# Mutations in a nanobody designed against a molybdopterin synthase subunit

The starting design is a 122-residue nanobody (VHH), modelled with all three CDRs and part of its framework against the molybdopterin synthase sulfur carrier subunit from Pseudidiomarina. All structures and outcomes here are computed, and none has been checked by experiment.

Target sequence: MVKVKFFAALRERLNCAELTLDCGPNETLATLRARLVDLHPSWQTELHDKDVLCAKNFSFCGWQDRVSAGDELAFFPPVTGG

Starting nanobody: QVQLQESGGGLVQAGGSLRLSCAASGTISSINISGWYRQAPGKERELVAGIDSDGDTKYADSVKGRFTISRDNAKNTVYLQMNSLKPEDTAVYYCAVMAPRSSGRAGPEEYWGQGTQVTVSS

Predicted starting complex, target first:
Amino acid sequence: MVKVKFFAALRERLNCAELTLDCGPNETLATLRARLVDLHPSWQTELHDKDVLCAKNFSFCGWQDRVSAGDELAFFPPVTGG
Amino acid sequence: QVQLQESGGGLVQAGGSLRLSCAASGTISSINISGWYRQAPGKERELVAGIDSDGDTKYADSVKGRFTISRDNAKNTVYLQMNSLKPEDTAVYYCAVMAPRSSGRAGPEEYWGQGTQVTVSS
Repeated sequence: MVKVKFFAALRERLNCAELTLDCGPNETLATLRARLVDLHPSWQTELHDKDVLCAKNFSFCGWQDRVSAGDELAFFPPVTGG
Repeated sequence: QVQLQESGGGLVQAGGSLRLSCAASGTISSINISGWYRQAPGKERELVAGIDSDGDTKYADSVKGRFTISRDNAKNTVYLQMNSLKPEDTAVYYCAVMAPRSSGRAGPEEYWGQGTQVTVSS
């Protein structure tokens, strides 16, 4: 299981602060982001169409970084406000 | 523009305590993740403790039960209380925060302090 949190205006626009998701084999931040949109099609504008920053286990990460069970992921917008 | 000011480091005997402070300045409306990291000579920088805007924390196994991270939102300050210090805790300690840029320019923003030396003598 992987914990996913959304921060700042992203939390408000998704109306979701956090969720838990199973970790697939060879999961990356990018594949997980895509799976979130598959599960929540209404999130496409915020998570697919817009730029989003990510962190893994309290450190900035890239979209091609691997995700493992037990990881905590954070997504937030690249600019404040909006 | 976010600037971080660390304080509270120094020399302490084993078993002693120190409290590190990291004050963030500038317009800070969206610090979402902050933490303390350390780097000993010849080693890579490692996470010591992290805290997010919800108050959730994560600690390195080597410091669990001895160190406590906390945040004062009114002062935009992150603290690290270090108890039962060991010589192995000797390192430069860095404060870092993760926040979006206040400008419209895209890209991740990770802000770091200059570091504060913690030395634990036996």

Residues are numbered sequentially along each chain, without an antibody numbering scheme. The nanobody's CDR2 presents acids to a basic patch on the target: D52 pairs with K5, D54 with K5 and R11, and D56 with K3 and K5, though D56 also lies near the like-charged E18. Target F58 is surrounded by the nanobody's I33, L47 and K58, and its backbone takes a hydrogen bond from framework Y37. Target F7 rests against N32 and D52.

In CDR3, M98, P108 and E110 meet target F60, while P100 and R101 follow the target's C-terminal tail, R101 forming backbone hydrogen bonds with P78 and T80. Each variant is made from, and compared with, the incumbent, the best design up to that point.

## G50H

G50H, in CDR2, is predicted to weaken binding. The glycine only grazes target F58, and with histidine there the complex cannot be modelled confidently. Glycine has no side chain, so it may be leaving room that the target's ring needs.

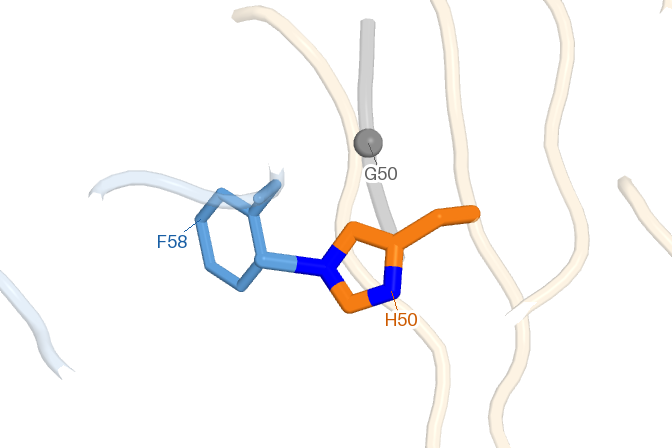
G50H beside target F58, with the old side chain in gray, the new one in orange and target residues in blue. The close-ups each come from a single predicted structure, whose polar contacts are dashed; the text counts only contacts that most of the models share.

## D56W and M98S

Combining D56W in CDR2 with M98S in CDR3 brings a large predicted loss. No reliable pose emerges. Tryptophan cannot reproduce the aspartate's salt bridges to target K3 and K5, and serine offers little of the nonpolar surface that methionine lays against S59 and F60. Either mutation could be responsible.

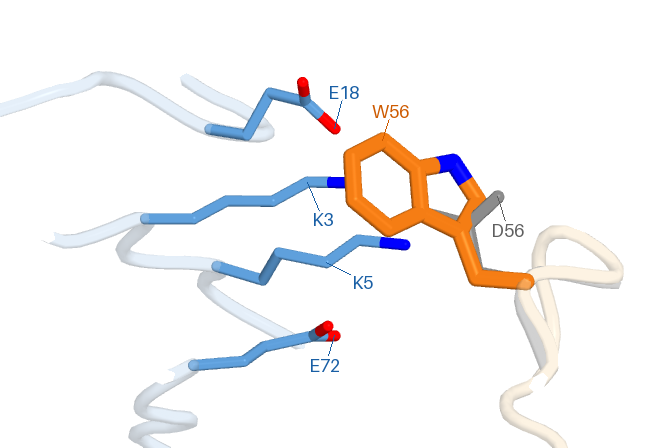
D56W laid onto the earlier design's pose, with target K3, K5, E18 and E72.

## A106H

With A106H, predicted affinity is essentially unchanged. Neither side chain at this CDR3 position keeps a steady contact with the target, which probably explains why the larger one is tolerated.

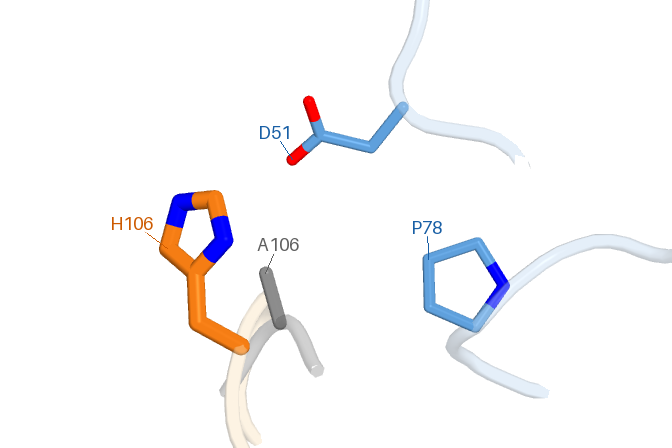
A106H with target D51 and P78.

## S30I

S30I, in CDR1, is expected to hurt. The serine has no consistent partner on the target, yet the isoleucine variant yields no dependable pose. The contacts do not explain this, although a branched, nonpolar side chain might disturb the loop.

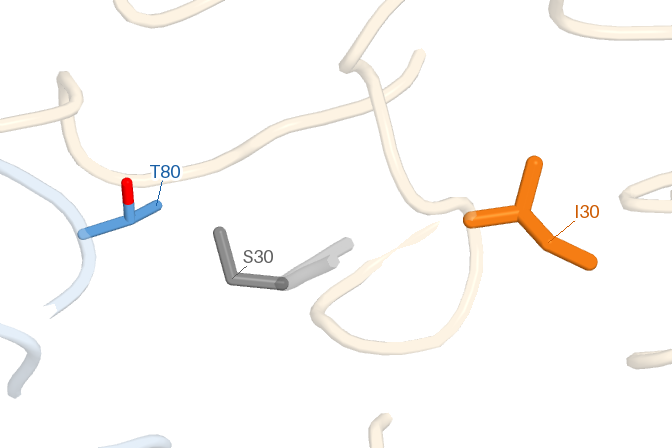
S30I laid onto the earlier design's pose, near target T80.

## N32Y

N32Y, also in CDR1, is predicted to boost binding. Where asparagine rests on target F7, tyrosine reaches A8 and F76, and the nanobody's D52 gains contact with F58. Covering the nonpolar surface of A8 and F76 with an aromatic ring is a plausible source of the gain. This variant becomes the incumbent.

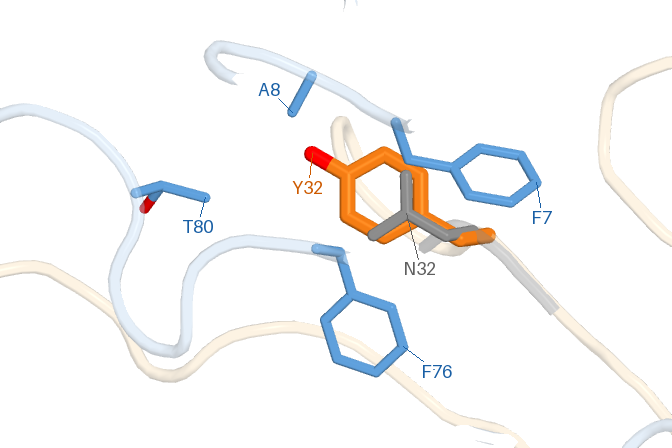
N32Y among target F7, A8, F76 and T80.

## Y32L and M98S

Predicted affinity falls sharply when Y32L is paired with M98S. The incumbent has Y32 against target A8 and F76 and M98 against F60, whereas the variant cannot be placed with confidence. Both variants containing M98S fare badly, which casts suspicion on the serine, but each includes another mutation, so leucine at position 32 cannot be judged separately.

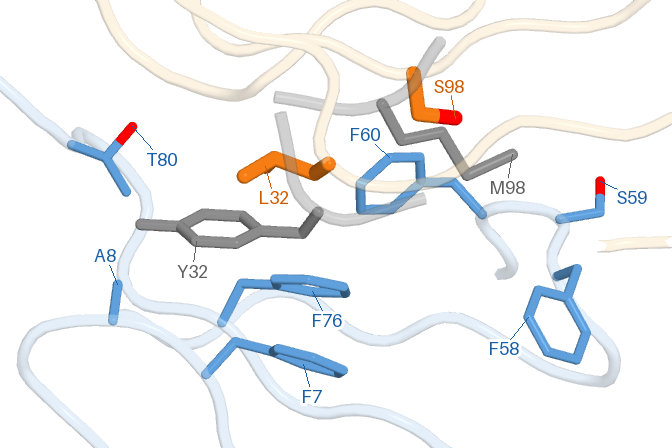
Y32L and M98S with target F7, A8, F58, S59, F60, F76 and T80.

## G50L

G50L is predicted to diminish binding greatly. As with histidine, the glycine's light touch on target F58 gives way to an uncertain pose. Since a polar ring and an aliphatic branch are both disfavored, the likely difficulty is bulk.

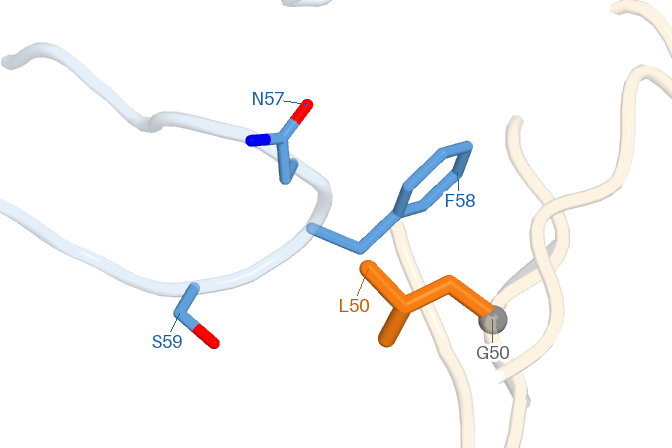
G50L laid onto the earlier design's pose, with target N57, F58 and S59.

## A106P

A106P makes no appreciable difference to predicted binding. Proline, like alanine and histidine, finds no lasting partner on the target, and this part of CDR3 seems to accept even its constrained backbone.

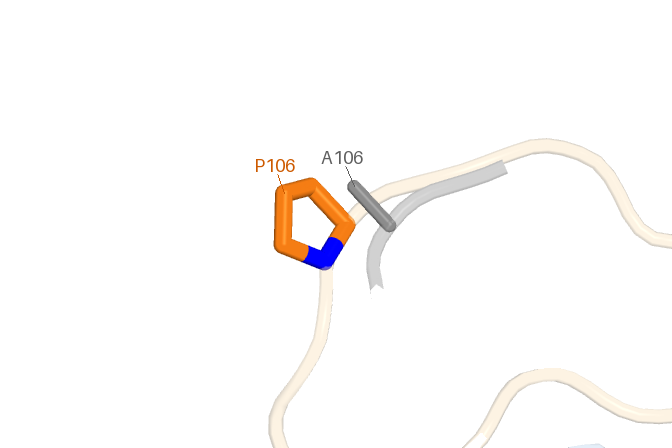
A106P, with no target residue close enough to be drawn.

## I33E

A large predicted loss follows I33E in CDR1. Isoleucine lies against the ring of target F58, and the glutamate variant has no trustworthy pose. A carboxylate is costly to remove from water and probably finds little compensation beside a phenylalanine.

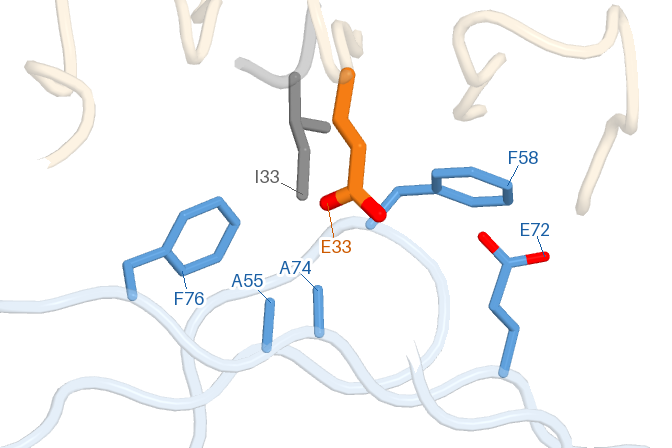
I33E with target A55, F58, E72, A74 and F76.

## S30D and Y32T

Together, S30D and Y32T are predicted to strengthen binding. D30 brushes target A8 and T80, where serine had no steady contact. T32 gives up the tyrosine's contact with A8 but keeps F76 and reaches F7, while the nanobody's P100 also comes to rest on F76.

The smaller threonine may let CDR1 and CDR3 share that ring, though the gain cannot be assigned to either mutation alone. Both are carried forward in the new incumbent.

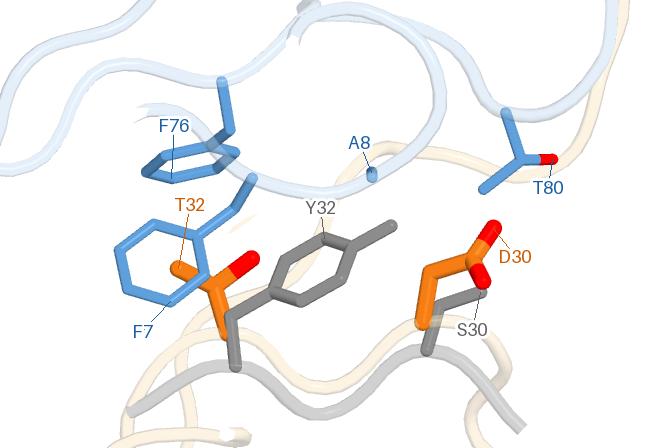
S30D and Y32T with target F7, A8, F76 and T80.

## P108F and E110Q

The CDR3 pair P108F and E110Q is expected to hurt considerably. P108 has no steady contact in this incumbent, whereas F108 meets target A8, F76 and P77. Q110 keeps the glutamate's contact with F60 and adds hydrogen bonds to S59 and the F60 backbone.

These additions come with a shifted pose. The nanobody's I33 picks up F7 and F76, but P100 leaves F76 and V79, and R101 loses its backbone hydrogen bond to P78. The new contacts apparently do not make up for the loosened hold on the tail.

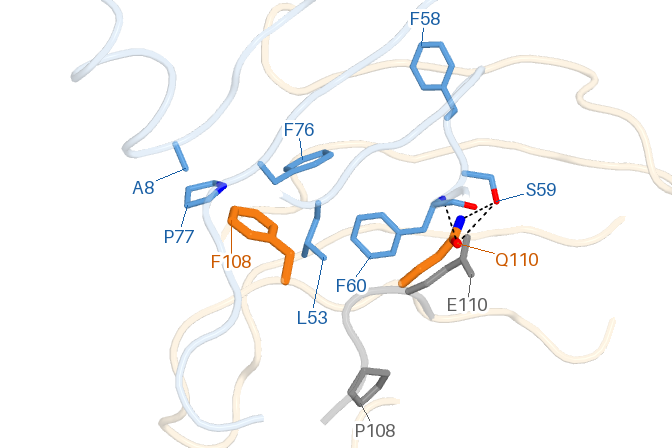
P108F and E110Q, with the old binder laid onto the new pose, beside target A8, L53, F58, S59, F60, F76 and P77.

## P108F

On its own, P108F also lowers predicted affinity steeply. The ring again settles on target A8, F76 and P77, the pose again shifts, and P100 and R101 lose the same contacts. P108F is therefore sufficient for a large predicted loss without E110Q, probably because it competes for surface that P100 already uses.

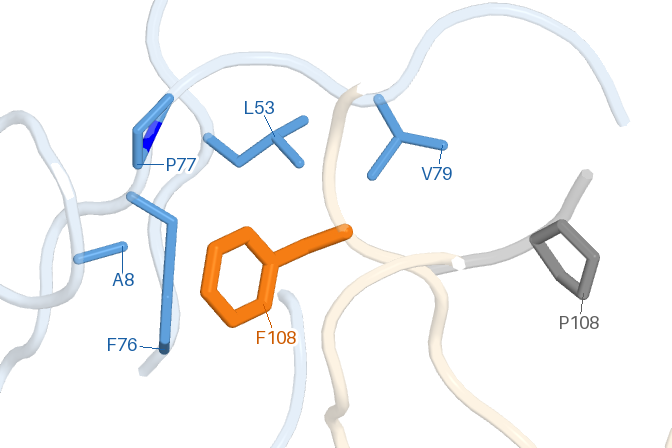
P108F, with the old binder laid onto the new pose, beside target A8, L53, F76, P77 and V79.

## S102Q

S102Q, in CDR3, gives a predicted gain. Serine skims target V79 and T80, and glutamine skims only T80, so the contacts offer no clear reason for the improvement. The variant takes over as incumbent, keeping D30 and T32.

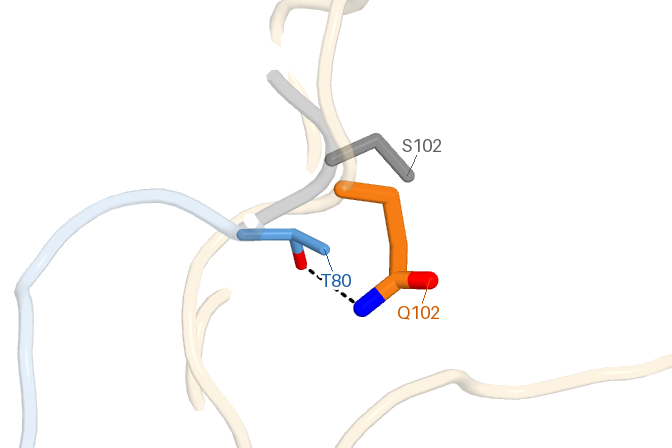
S102Q next to target T80.

## I51T and D54Q

I51T with D54Q, both in CDR2, is predicted to weaken binding severely. Position 51 remains in marginal contact with target F58. Q54 lies against K5 and F7 and hydrogen-bonds to the backbone of F6 and A17, but it lacks the aspartate's salt bridges to K5 and R11. The nanobody's D30 also slips off A8.

Losing a charge at this basic patch is the most evident explanation, although I51T could contribute by altering the nanobody's own packing.

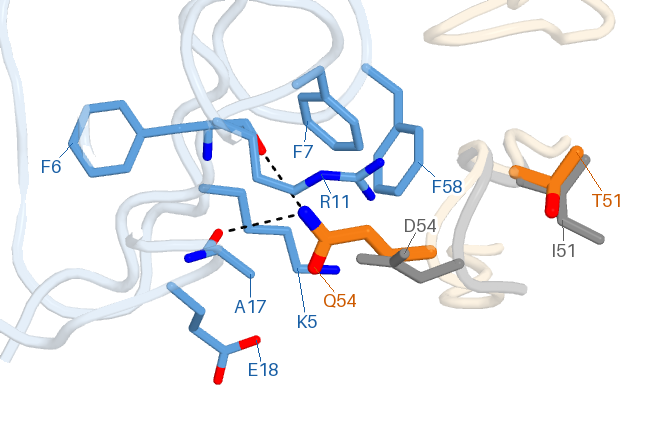
I51T and D54Q with target K5, F6, F7, R11, A17, E18 and F58.

## I33M

Predicted affinity drops a long way with I33M. Methionine retains target F58 and extends to F7, but the nanobody's D30 loses A8 and its P100 loses P77. Taken with I33E, this suggests that the site needs the compact, branched shape of isoleucine as well as its nonpolar character.

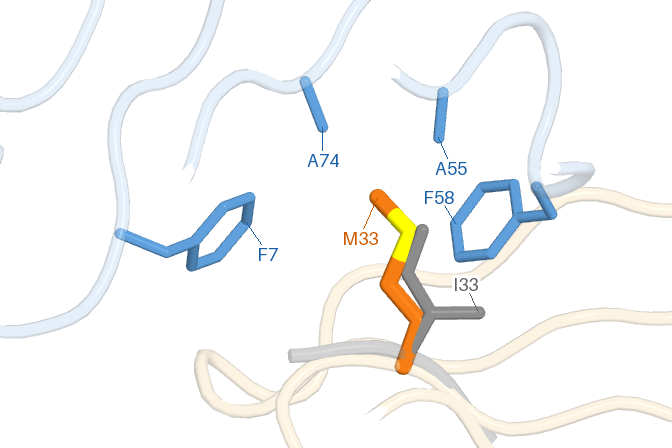
I33M with target F7, A55, F58 and A74.

## G107R

G107R, in CDR3, carries a large predicted loss. Neither glycine nor arginine steadily contacts the target, but the interface changes elsewhere. The nanobody's M98, R101 and P108 gain contacts with target F58, P78 and F60, respectively, while D30 loses A8, D52 loses F58 and P100 loses P77. The effect seems indirect, perhaps because the loop depends on a backbone conformation that glycine adopts easily.

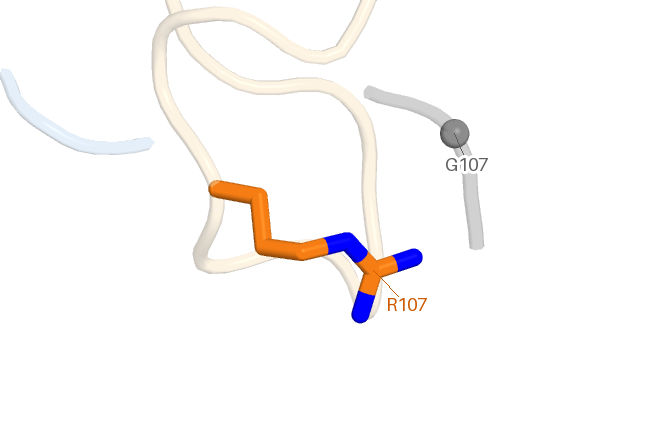
G107R, with the old binder laid onto the new pose and no target residue close enough to be drawn.

## M98I and G107R

M98I combined with G107R is predicted to diminish binding substantially. I98 keeps the methionine's contacts with target S59 and F60 and adds F76, and R107 now reaches L53. Yet D30, D52 and P100 lose the same contacts as with G107R alone. Isoleucine does not rescue the arginine variant, and its own effect remains unresolved.

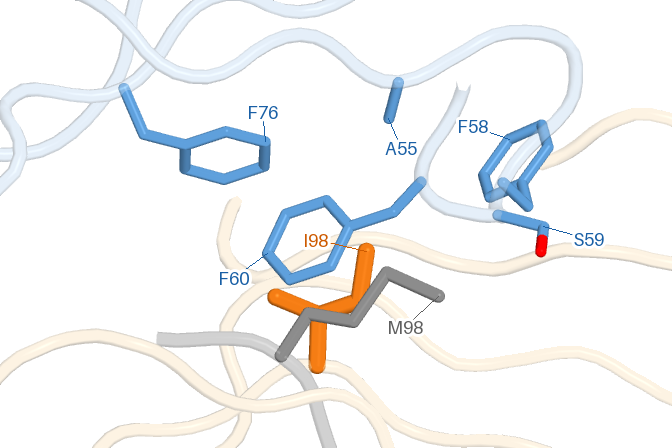
M98I with target A55, F58, S59, F60 and F76.

## M98I and E110Q

Pairing M98I with E110Q is expected to hurt badly. I98 again extends to target F76, and Q110 again hydrogen-bonds to S59 and the F60 backbone. The pose shifts, bringing the nanobody's I33 onto F7 and F76 while separating D30 from A8, D52 from F58 and P100 from F76. As with P108F, added contact at F76 accompanies the displacement of P100, although neither mutation here is tested alone.

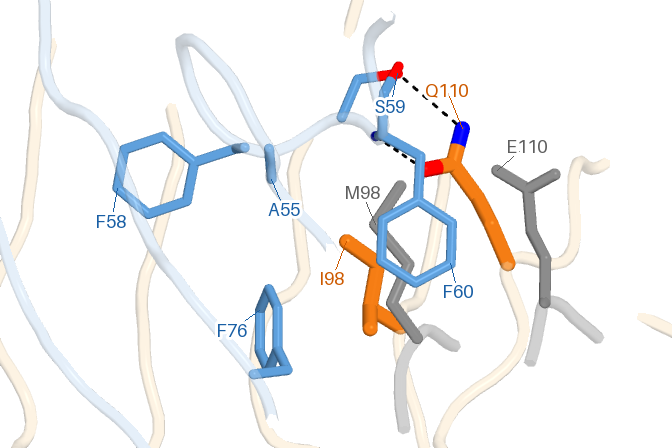
M98I and E110Q with target A55, F58, S59, F60 and F76.

## The final design and what the target favors

The best design overall carries S30D, N32T (reached by way of tyrosine) and S102Q. Its interface is modelled with confidence, and its predicted binding is far stronger than that of the starting design.

Final nanobody: QVQLQESGGGLVQAGGSLRLSCAASGTISDITISGWYRQAPGKERELVAGIDSDGDTKYADSVKGRFTISRDNAKNTVYLQMNSLKPEDTAVYYCAVMAPRQSGRAGPEEYWGQGTQVTVSS

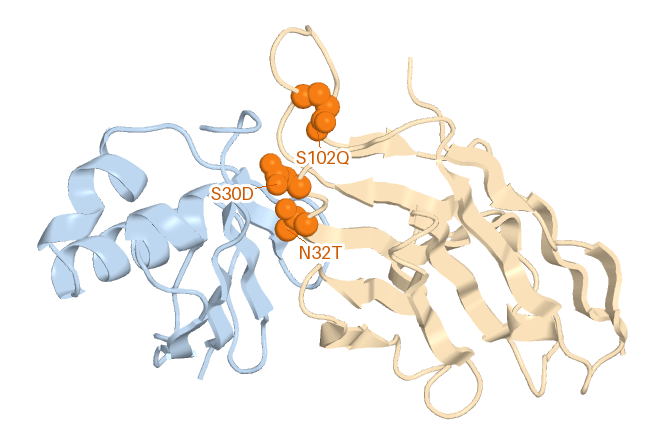
The whole final complex, with the target in pale blue, the binder in pale orange and side chains that differ from the start as orange spheres.

The predictions favor a binder that meets the target's K3, K5 and R11 with acids, here D52, D54 and D56. Around target F58 they favor isoleucine at nanobody position 33 and glycine at 50, with Y37, L47 and K58 completing the site. Against target S59 and F60, M98 and E110 remain the preferred residues, though their replacements are tested only in combinations.

The target's F7, A8, F76 and tail are best served by modestly sized side chains. The nanobody's polar D30 lies against A8 and T80, T32 spans F7 and F76, and P100 covers F76, P77, V79 and T80, with the R101 backbone bonded along the tail. Glutamine is preferred to serine at position 102 for reasons that remain unclear, and position 106 tolerates both substitutions tried.

The predictions argue against bulk at position 50, isoleucine at 30, a charged or longer side chain at 33, arginine at 107 and phenylalanine at 108, and they give no support to removing the CDR2 acids. New contacts, even hydrogen bonds, are not expected to help when they come at the cost of the salt bridges or of CDR3's hold on the target's tail.